Sequence variants of a helical minibinder against an EthD family reductase

The most distinctive residue of the site was a glutamate that followed directly after an isoleucine at the end of a helix, with two more isoleucines close behind it in the chain, so that a negative charge stood beside a greasy surface. The target was an EthD family reductase from an Actinomycetes bacterium, and the binder was a minibinder of 74 residues. Both chains are given here in full.

Target sequence: MSKSMLLVLTNPVPGKEAEFEAWYEQQHVPEVLDIPGYVAASRWKKSHLVWPSGRPSVDQSRAALYTVEGDLEEAINALTSRVADGTIVLPDCIDIESIGITPYEFISDTE

Starting binder sequence: MRLTILDAIEELLESLPDPDDFEEVYERSISRNDLTDSEKRAILFFFFQFKRAVRNGEKEEFLEAMRRILRRSR

In silico complex, binder last:
């Protein structure tokens, strides 16, 4: 079974951070893990520490990493279809403009 | 409500050769009185994903994905 990762970078709407965290953890992650192929999730907050170059590498302050098993294209289509048909609702606490979604394919694990 | 989101996606696809019309298509879509706030947010999501795809040179990949969504919806 092929293994992939879907990296979802997001920002809360300023002033709605608590609502964003509650929605993401209590509703959104469970909804995504209910989609066939999405088998695990982890959530990350961008560190205040910067790499010494002085440039941020991404604009988004939050990351969700989903492990996908099976057909990655079908997993992507299933997620986007659920947004399109209203099964997954995007609330007003997430900044929609800055949502970045990037699929990655597995290369290897390091011991 | 499924019909209205699919109409907006279909209209975006019809403007494909002219990316300068993206904002006009978006504004026309969200000005409809028959859309809920959540439907407008879904349209906004697809609008920004399309703009990102164009910026990244991934326009055709995005459009093919959207065509699959339309086919699955019948």
């Amino acid at each position: 079974m092929s293994k992939s990762m879907l990296l979802v970078l997001t920002n809360p709407v300023p002033g709605k951070e608590a609502e964003f965290e509650a929605w993401y953890e209590q509703q959104h992650v469970p909804e995504v893990l209910d989609i066939p192929g999405y088998v695990a999730a982890s959530r990350w907050k961008k560190s205040h520490l910067v790499w010494p170059s002085g440039r941020p590498s991404v604009d988004q302050s939050r990351a969700a990493l989903y492990t996908v098993e099976g057909d990655l294209e079908e997993a992507i289509n299933a997620l986007t279809s659920r947004v399109a048909d209203g099964t997954i609702v995007l609330p007003d606490c997430i900044d929609i403009e800055s949502i970045g979604i990037t699929p990655y394919e597995f290369i290897s694990d390091t011991e | 409500m499924r019909l209205t989101i699919l109409d907006a996606i279909e209209e975006l696809l019809e403007s494909l050769p002219d990316p300068d019309d993206f904002e006009e298509v978006y504004e026309r879509s969200i000005s409809r009185n028959d859309l809920t706030d959540s439907e407008k947010r879904a349209i906004l999501f697809f609008f920004f994903q399309f703009k990102r795809a164009v910026r990244n040179g991934e326009k055709e990949e995005f459009l093919e994905a959207m065509r699959r969504i339309l086919r699955r919806s019948r």

The glutamate was E97 of the target, and its isoleucine neighbours were I96, I99 and I101. Together with V83, L90 and P91 they formed the greasy part of the site. A second part, along the target helix from E74 to D85, was more mixed, with N77, T80, S81 and A84 between the two acids. Helix 3 of the binder covered the first part: F45 packed against V83, L90, I99 and I101, L44 against I96, and F48 against I96 and E97. R41 hydrogen-bonded to the backbone of L90 and lay against P91 and I96, while Q49 and R52 both hydrogen-bonded to the backbone of I99. F46 reached T80, V83 and A84. From helix 4, I69 touched T80, and R68 and R72 formed salt bridges with E73 and E74. I5, on helix 1, rested on A84. The structures were computed, and every effect reported below rests on an interface score from a structure prediction model, not on a measurement.

The first variant carried R41K/A42F/F45W, three replacements on helix 3. In summary, it was a large predicted setback, and the template was kept. In the template, R41 held the L90 backbone, F45 filled the greasy pocket and A42 only grazed V83. The variant gave no reliable arrangement of the two chains, so its new contacts could not be read. Added bulk at 42 and 45 may have been hard to fit, but the three replacements could not be separated.

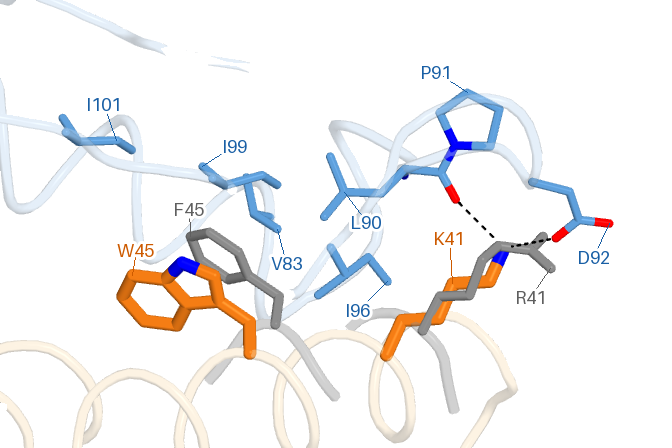
Close-up of R41K and F45W, with the old side chains in gray, the new ones in orange and the target's V83, L90, P91, D92, I96, I99 and I101 in blue. Throughout, dashed lines are the polar contacts of just the one model drawn; the text counts only contacts that most of the models share.

The next variant combined I5V on helix 1 with R41W and A42V on helix 3. Under I5V/R41W/A42V, binding to the target was predicted to be far worse, and the template again stood. I5 had packed on A84, and R41 had supplied a hydrogen bond to the L90 backbone as well as contact with P91 and I96. Once more the model did not settle on a trustworthy complex. Tryptophan carries no positive charge, which may have mattered at position 41, though the shared change left this open.

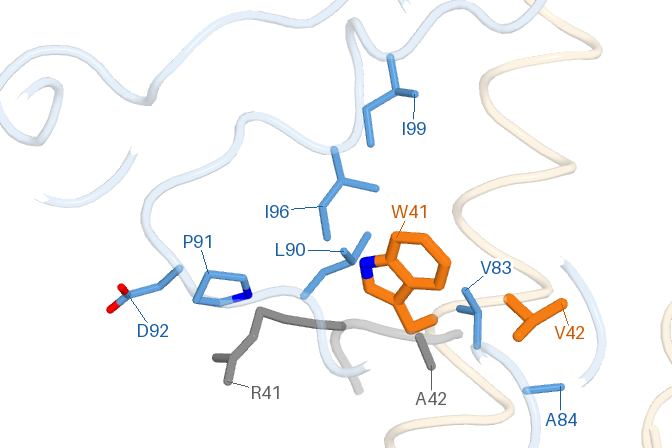
Close-up of R41W and A42V, with the target's V83, A84, L90, P91, D92, I96 and I99.

F48R was tested alone. The model suggested that it hindered recognition of the target, a plain loss, so the template did not change. F48 had packed on I96 and E97. The arginine kept to E97 and formed a salt bridge with it, and R41 gained contact with D92, but the hydrogen bond from Q49 to the I99 backbone disappeared. The new charge pair perhaps did not repay that loss.

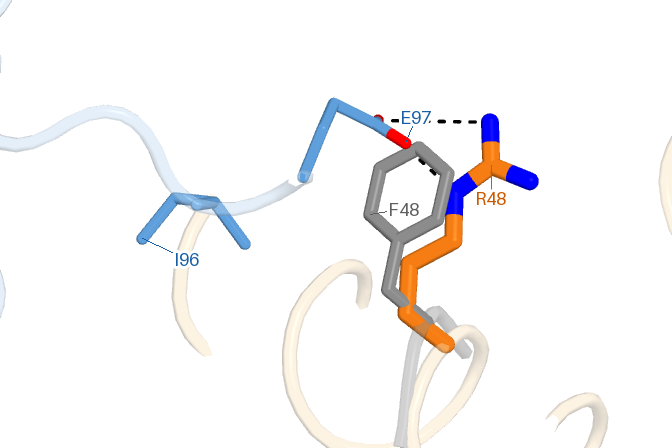
Close-up of F48R, with the target's I96 and E97.

R41E, also a single replacement, put an acid where the template had a base. It was likely a much poorer binder than the template, which was retained. The arginine's hydrogen bond to the L90 backbone and its packing on P91 and I96 could not be compared with new contacts, because no dependable pose was predicted. With D92 and E97 of the target nearby, a negative charge here was probably repelled. Since nothing else had changed, the predicted loss belonged to this replacement.

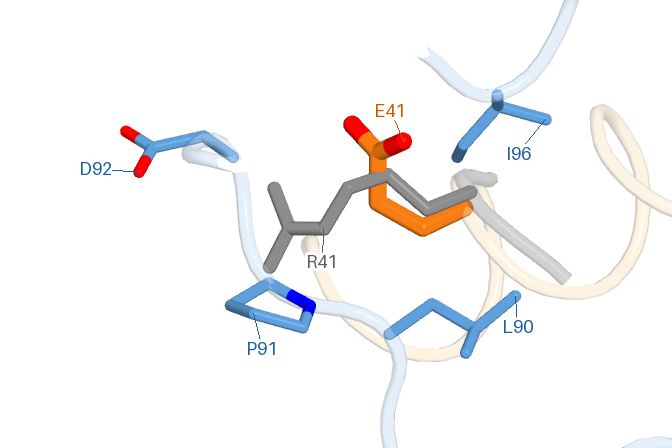
Close-up of R41E, with the target's L90, P91, D92 and I96.

Position 48 was then changed to histidine, as F48H. The predicted call was that binding stayed flat, and the template was not replaced. The histidine remained against E97 but gave up the phenylalanine's contact with I96, while R41 picked up contact with D92. The ring was smaller and more polar than the one it replaced, and the gain at D92 may have offset the lost greasy contact.

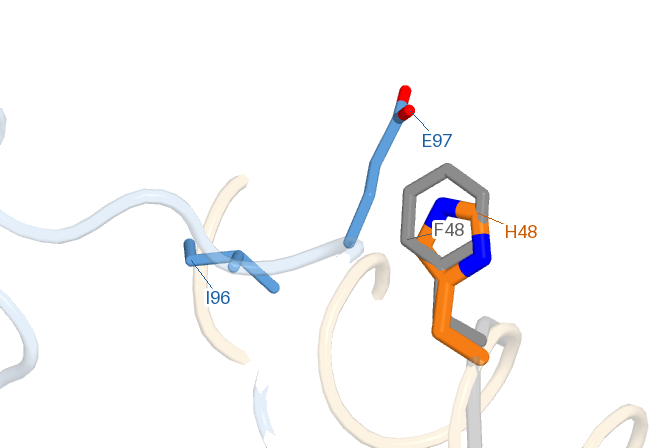
Close-up of F48H, with the target's I96 and E97.

On helix 4, I69S exchanged a greasy side chain for a small polar one. In summary, it was a neutral change by prediction, and the template carried on as before. I69 had packed on T80; the serine lay against N77 instead, and I5 on helix 1 lost its contact with A84. A small polar side chain is compatible with a polar neighbour such as N77, which may be why the exchange cost little.

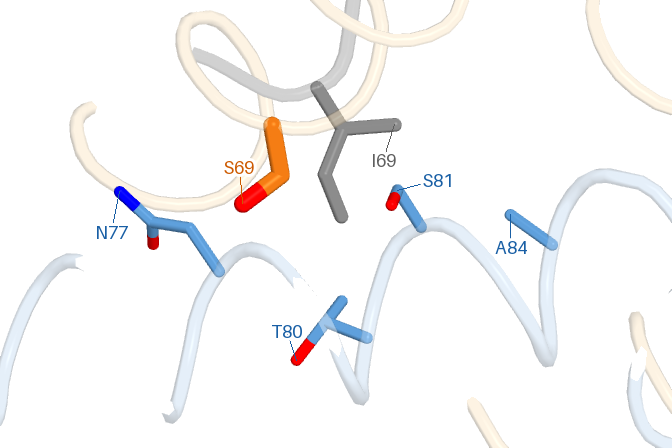
Close-up of I69S, with the target's N77, T80, S81 and A84.

F48S removed the aromatic ring at position 48 altogether. Under this replacement, binding to the target was predicted to be better, and the variant became the new template. The serine made only slight contact with I96 and E97, where the phenylalanine had packed on both. In exchange, R41 gained contact with D92 and L44 with E97. The smaller side chain possibly left its neighbours more room to settle against the target.

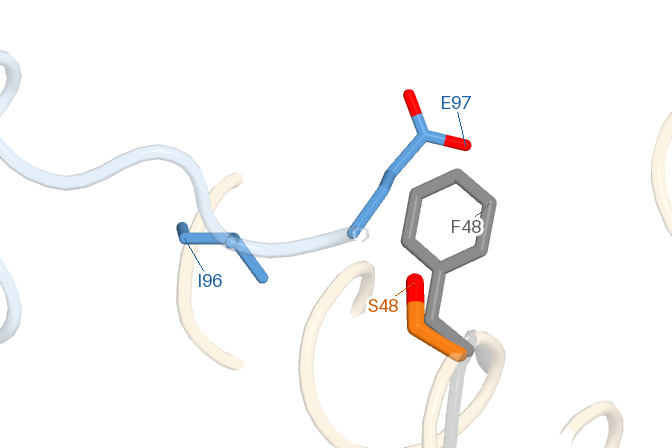
Close-up of F48S, with the target's I96 and E97.

Upon that template, P19G in a loop was joined by A65F and S73L on helix 4. The model suggested that P19G/A65F/S73L enhanced recognition of the target, and all three replacements were carried forward. None of the original residues had a steady contact with the target. F65 now packed on I76 and T80, and L73 on S81 and D85, while G19 still touched nothing. Elsewhere, F45 reached I96, I69 reached N77 and K51 formed a salt bridge with E97, although I5 lost its packing on A84 and R68 its salt bridge with E73. Larger greasy side chains at 65 and 73 probably widened the contact, but the share of each was unknown.

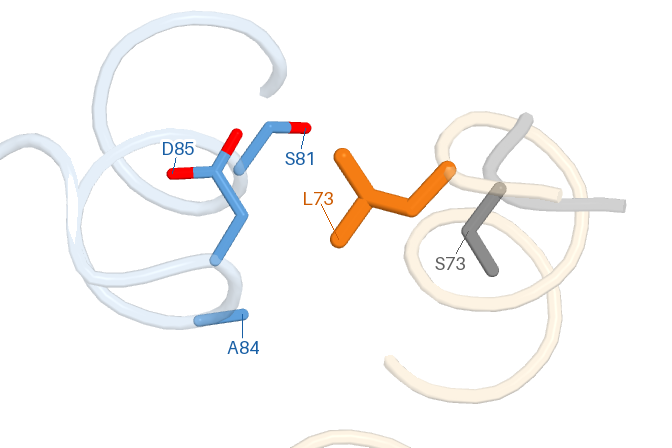
Close-up of S73L, with the target's S81, A84 and D85.

Another triple variant brought L3R and I5L on helix 1 together with R52I on helix 3. L3R/I5L/R52I was likely a better binder than the template, and it took its place. Position 3 had no steady contact before or after. I5 had come to graze A84 only lightly, whereas L5 packed on it. R52 gave up its hydrogen bond to the I99 backbone, and I52 scarcely met that residue, but S48 gained a hydrogen bond to the backbone of E97. The restored greasy contact at A84 may have helped, though no single replacement could be credited.

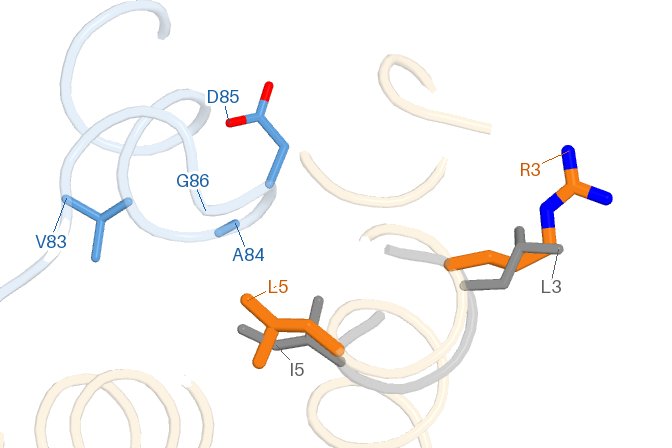
Close-up of I5L and L3R, with the target's V83, A84, D85 and G86.

N56G was made near the end of helix 3. The predicted call was flat binding, and the template was unchanged. Neither the asparagine nor the glycine had a steady contact with the target, and no other contact shifted, which fits the lack of any effect.

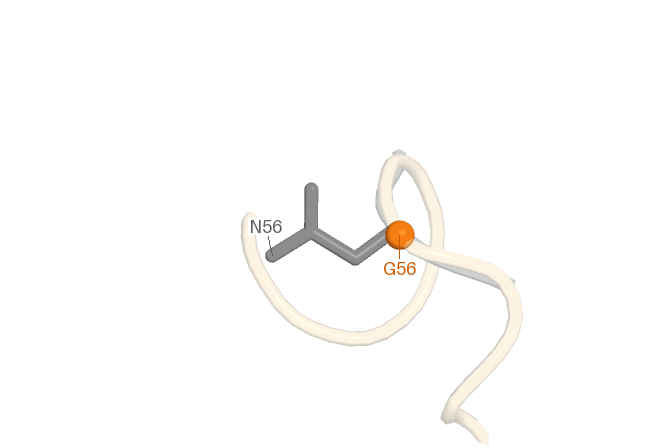
Close-up of N56G, where no target residue lies close enough to be drawn.

The variant R41E/L44G/F65H altered two positions on helix 3 and one on helix 4. In summary, it was a large predicted setback, and the template was kept. R41 had bonded to the L90 backbone and packed on P91, D92 and I96; L44 had covered I96 and E97; F65 had covered I76 and T80. No believable pose was obtained for the variant. The acid at 41 was a likely contributor, since it had been very harmful alone in an earlier template, but the glycine and histidine were not tested separately.

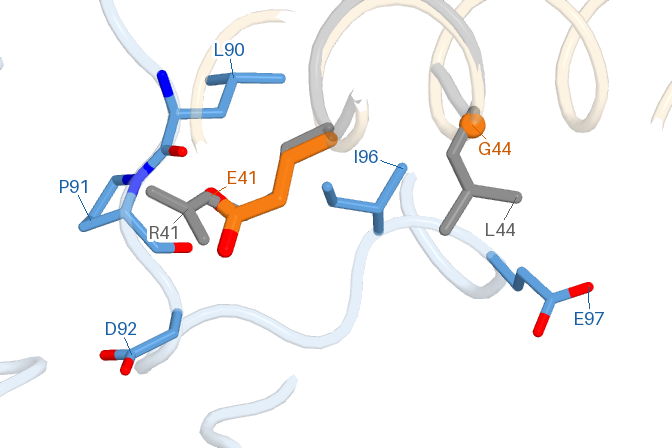
Close-up of R41E and L44G, with the variant laid onto the earlier design's pose and the target's L90, P91, D92, I96 and E97.

I9L on helix 1, S31A on helix 2 and I43V on helix 3 were tried together. Under I9L/S31A/I43V, binding to the target was predicted to be unaffected, and the template remained. L9 packed on A84 just as I9 had, and positions 31 and 43 had no steady contact in either form. L6 left A84, while L73 moved onto it and R68 regained its salt bridge with E73. Leucine and isoleucine are alike in size and greasiness, in keeping with the small effect.

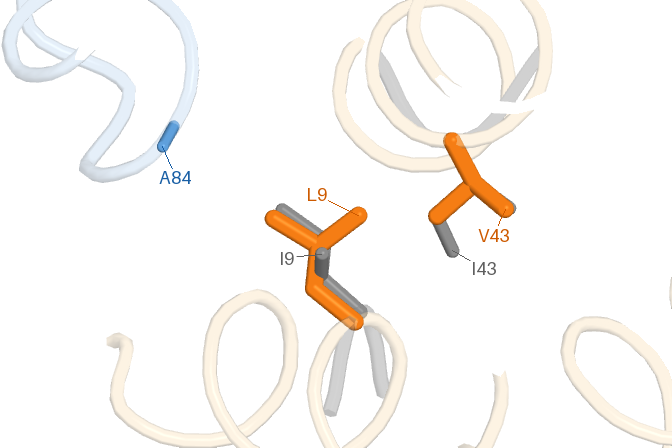
Close-up of I9L and I43V, with the target's A84.

The next set was R2Q and L6Y on helix 1 with L73Q on helix 4. The model suggested that R2Q/L6Y/L73Q hindered recognition of the target, a plain loss, and the template was not altered. R2 had packed on D85, which Q2 only brushed. Y6 kept the contact of L6 with A84 and added D85, but Q73 lost the leucine's contacts with S81 and D85, and S48 lost its hydrogen bond to the E97 backbone. The loss of the greasy side chain at 73 may have contributed, without being isolated.

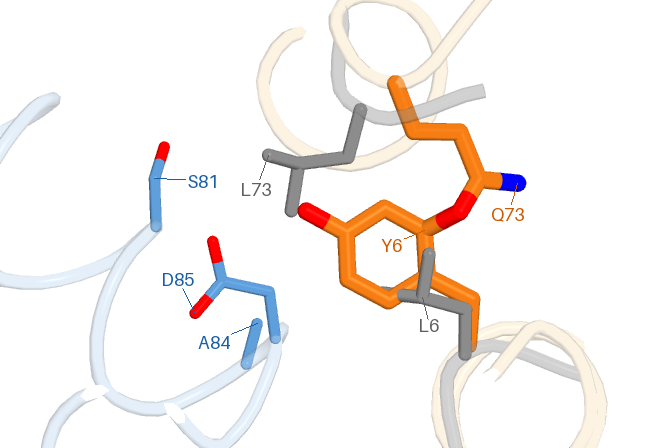
Close-up of L6Y and L73Q, with the target's S81, A84 and D85.

R2Q returned alongside I9T on helix 1 and R72A on helix 4. R2Q/I9T/R72A was likely on par with the template, which therefore stayed. Q2 kept its packing on D85, this time without the arginine's charge. T9 no longer met A84, L6 also left it, and A72 ended the salt bridge with E74, while L73 gained A84. That new greasy contact may have made up for part of what was lost.

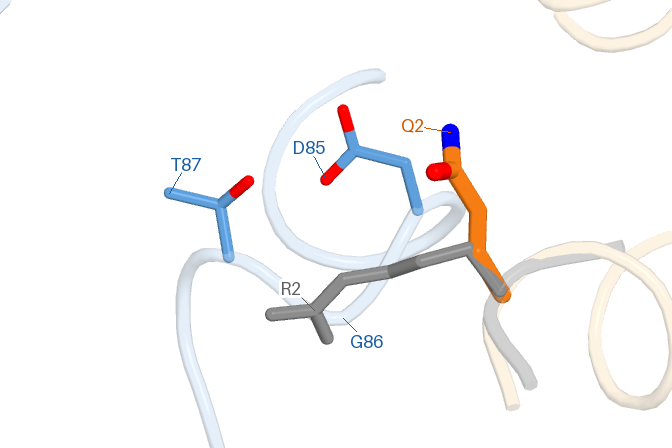
Close-up of R2Q, with the target's D85, G86 and T87.

F22Y added a hydroxyl group to an aromatic ring on helix 2. The predicted call was flat binding, with no change of template. Position 22 had no steady contact with the target in either form, and the rest of the interface was as before, so a small effect was unsurprising.

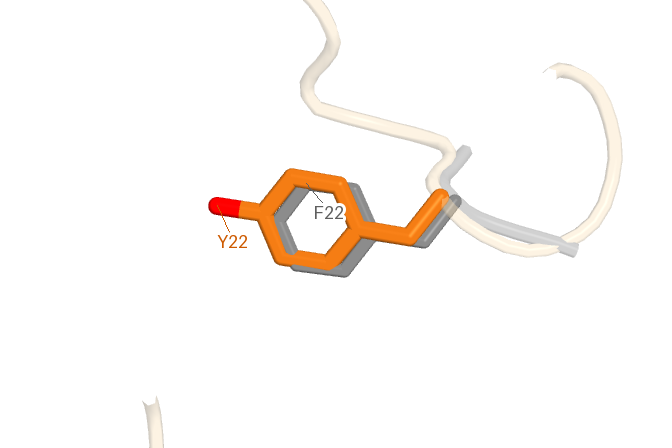
Close-up of F22Y, where no target residue lies close enough to be drawn.

The variant I9L/Q49R/R72G touched helices 1, 3 and 4. In summary, it was a neutral change by prediction, and the template was retained. L9 still packed on A84, and R49 kept the hydrogen bond to the I99 backbone that Q49 had made, but G72 could not form the salt bridge with E74. R2, L6 and S48 lost contacts with D85, A84 and the E97 backbone respectively, while L73 reached A84 and R68 paired with E73. The second of these, a new charge pair, may have balanced the one lost at 72.

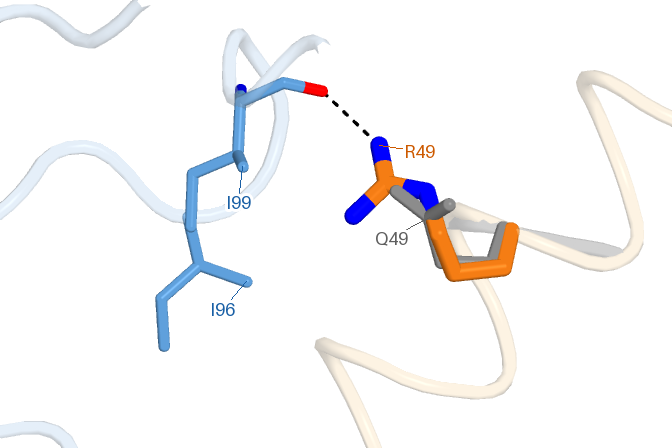
Close-up of Q49R, with the target's I96 and I99.

L5K on helix 1 was combined with I69T and R72K on helix 4. Under L5K/I69T/R72K, binding to the target was predicted to be worse, and the template held. K5 left A84 for D85. T69 gained a hydrogen bond to N77 and kept T80 and S81, and K72 merely skimmed E74 and N77 where R72 had formed a salt bridge. F65 gained N77 and R68 gained E73, but R2, L6 and S48 lost their contacts. Exchanging a greasy side chain for a charged one beside A84 was perhaps unfavourable, although the variant did not isolate it.

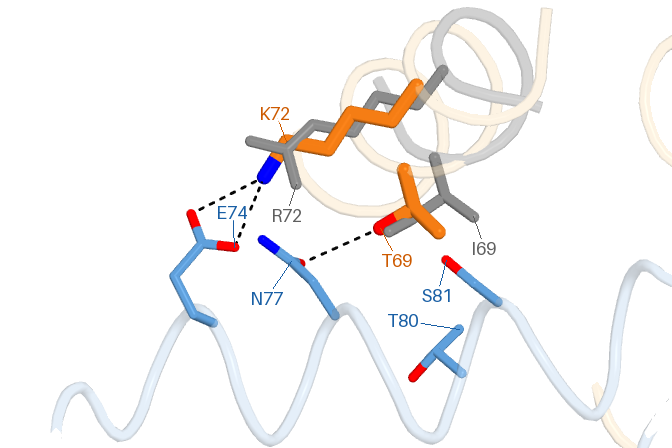
Close-up of I69T and R72K, with the target's E74, N77, T80 and S81.

R28N removed a positive charge from helix 2. The model suggested that it did not affect recognition of the target, and the template was left alone. Neither residue had a steady contact with the target, and no contact elsewhere changed, consistent with a position outside the interface.

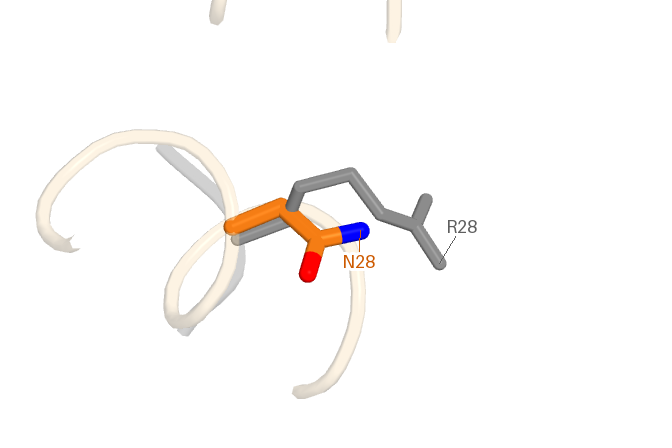
Close-up of R28N, where no target residue lies close enough to be drawn.

F46L on helix 3 was joined by I69M and R72N on helix 4. F46L/I69M/R72N was likely a poorer binder than the template, by a plain margin, and was not carried forward. F46 had packed on T80, V83 and A84, but L46 kept only A84. M69 exchanged N77 for A84, and N72 lost the salt bridge with E74. L5 shifted from A84 to D85, and L6 and S48 also lost contacts, despite gains by A42 at V83 and F65 at N77. The smaller side chain at 46 may have covered too little of the surface, though the replacements were not separated.

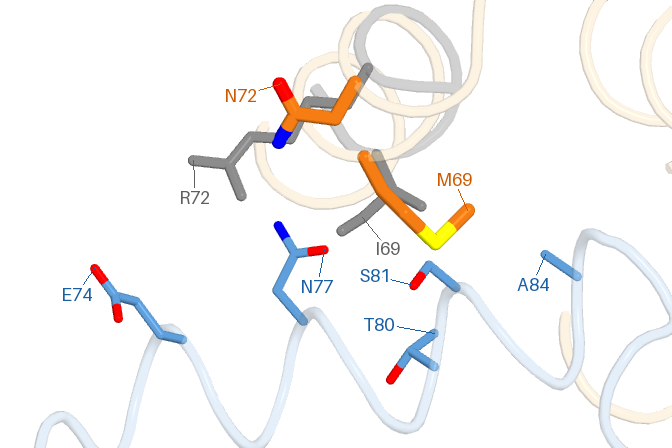
Close-up of I69M and R72N, with the target's E74, N77, T80, S81 and A84.

This left the template with L3R/I5L/R52I as the best design overall. It also carried F48S and P19G/A65F/S73L, and it was predicted to bind far better than the starting design.

Best binder sequence: MRRTLLDAIEELLESLPDGDDFEEVYERSISRNDLTDSEKRAILFFFSQFKIAVRNGEKEEFLEFMRRILRRLR

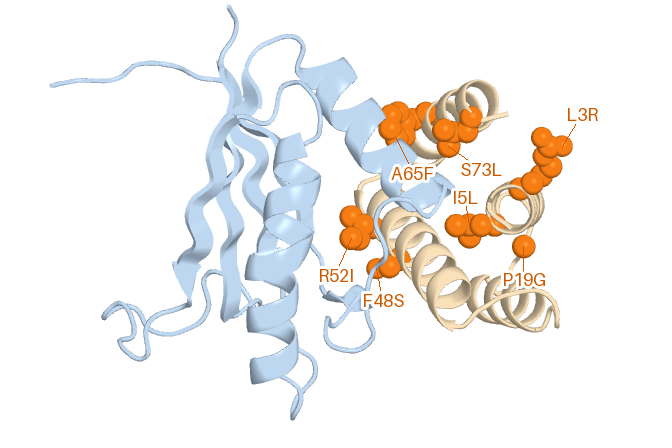
The whole final complex, with the target in pale blue, the binder in pale orange and the side chains that differ from the start as orange spheres.

Taken together, the predictions favoured a binder that treated the two parts of the site differently. Against V83, L90, I96, I99 and I101 of the target, they favoured greasy side chains at binder positions 44 and 45, with phenylalanine at 46 reaching T80, V83 and A84; replacements at these three positions appeared only in losing groups. Position 41 favoured arginine, and an acid there was the clearest thing to avoid. Position 48 favoured small serine over phenylalanine, with histidine no better than phenylalanine and arginine worse, even with its salt bridge to E97. At 49, a side chain able to hydrogen-bond to the I99 backbone was favoured, and both glutamine and arginine served.

Along the helix from E74 to D85, greasy side chains at 65 and 73 were favoured as part of a group. Position 69 was more tolerant, since serine was neutral in the starting design, while threonine and methionine occurred only in losing groups. Leucine at 5 suited A84 and lysine there was doubtful, but position 9 accepted leucine or even threonine within neutral groups. The salt bridge from 72 to E74 seemed dispensable, as two neutral variants lacked it. Changes at positions without target contact, such as 22, 28 and 56, brought no predicted gain.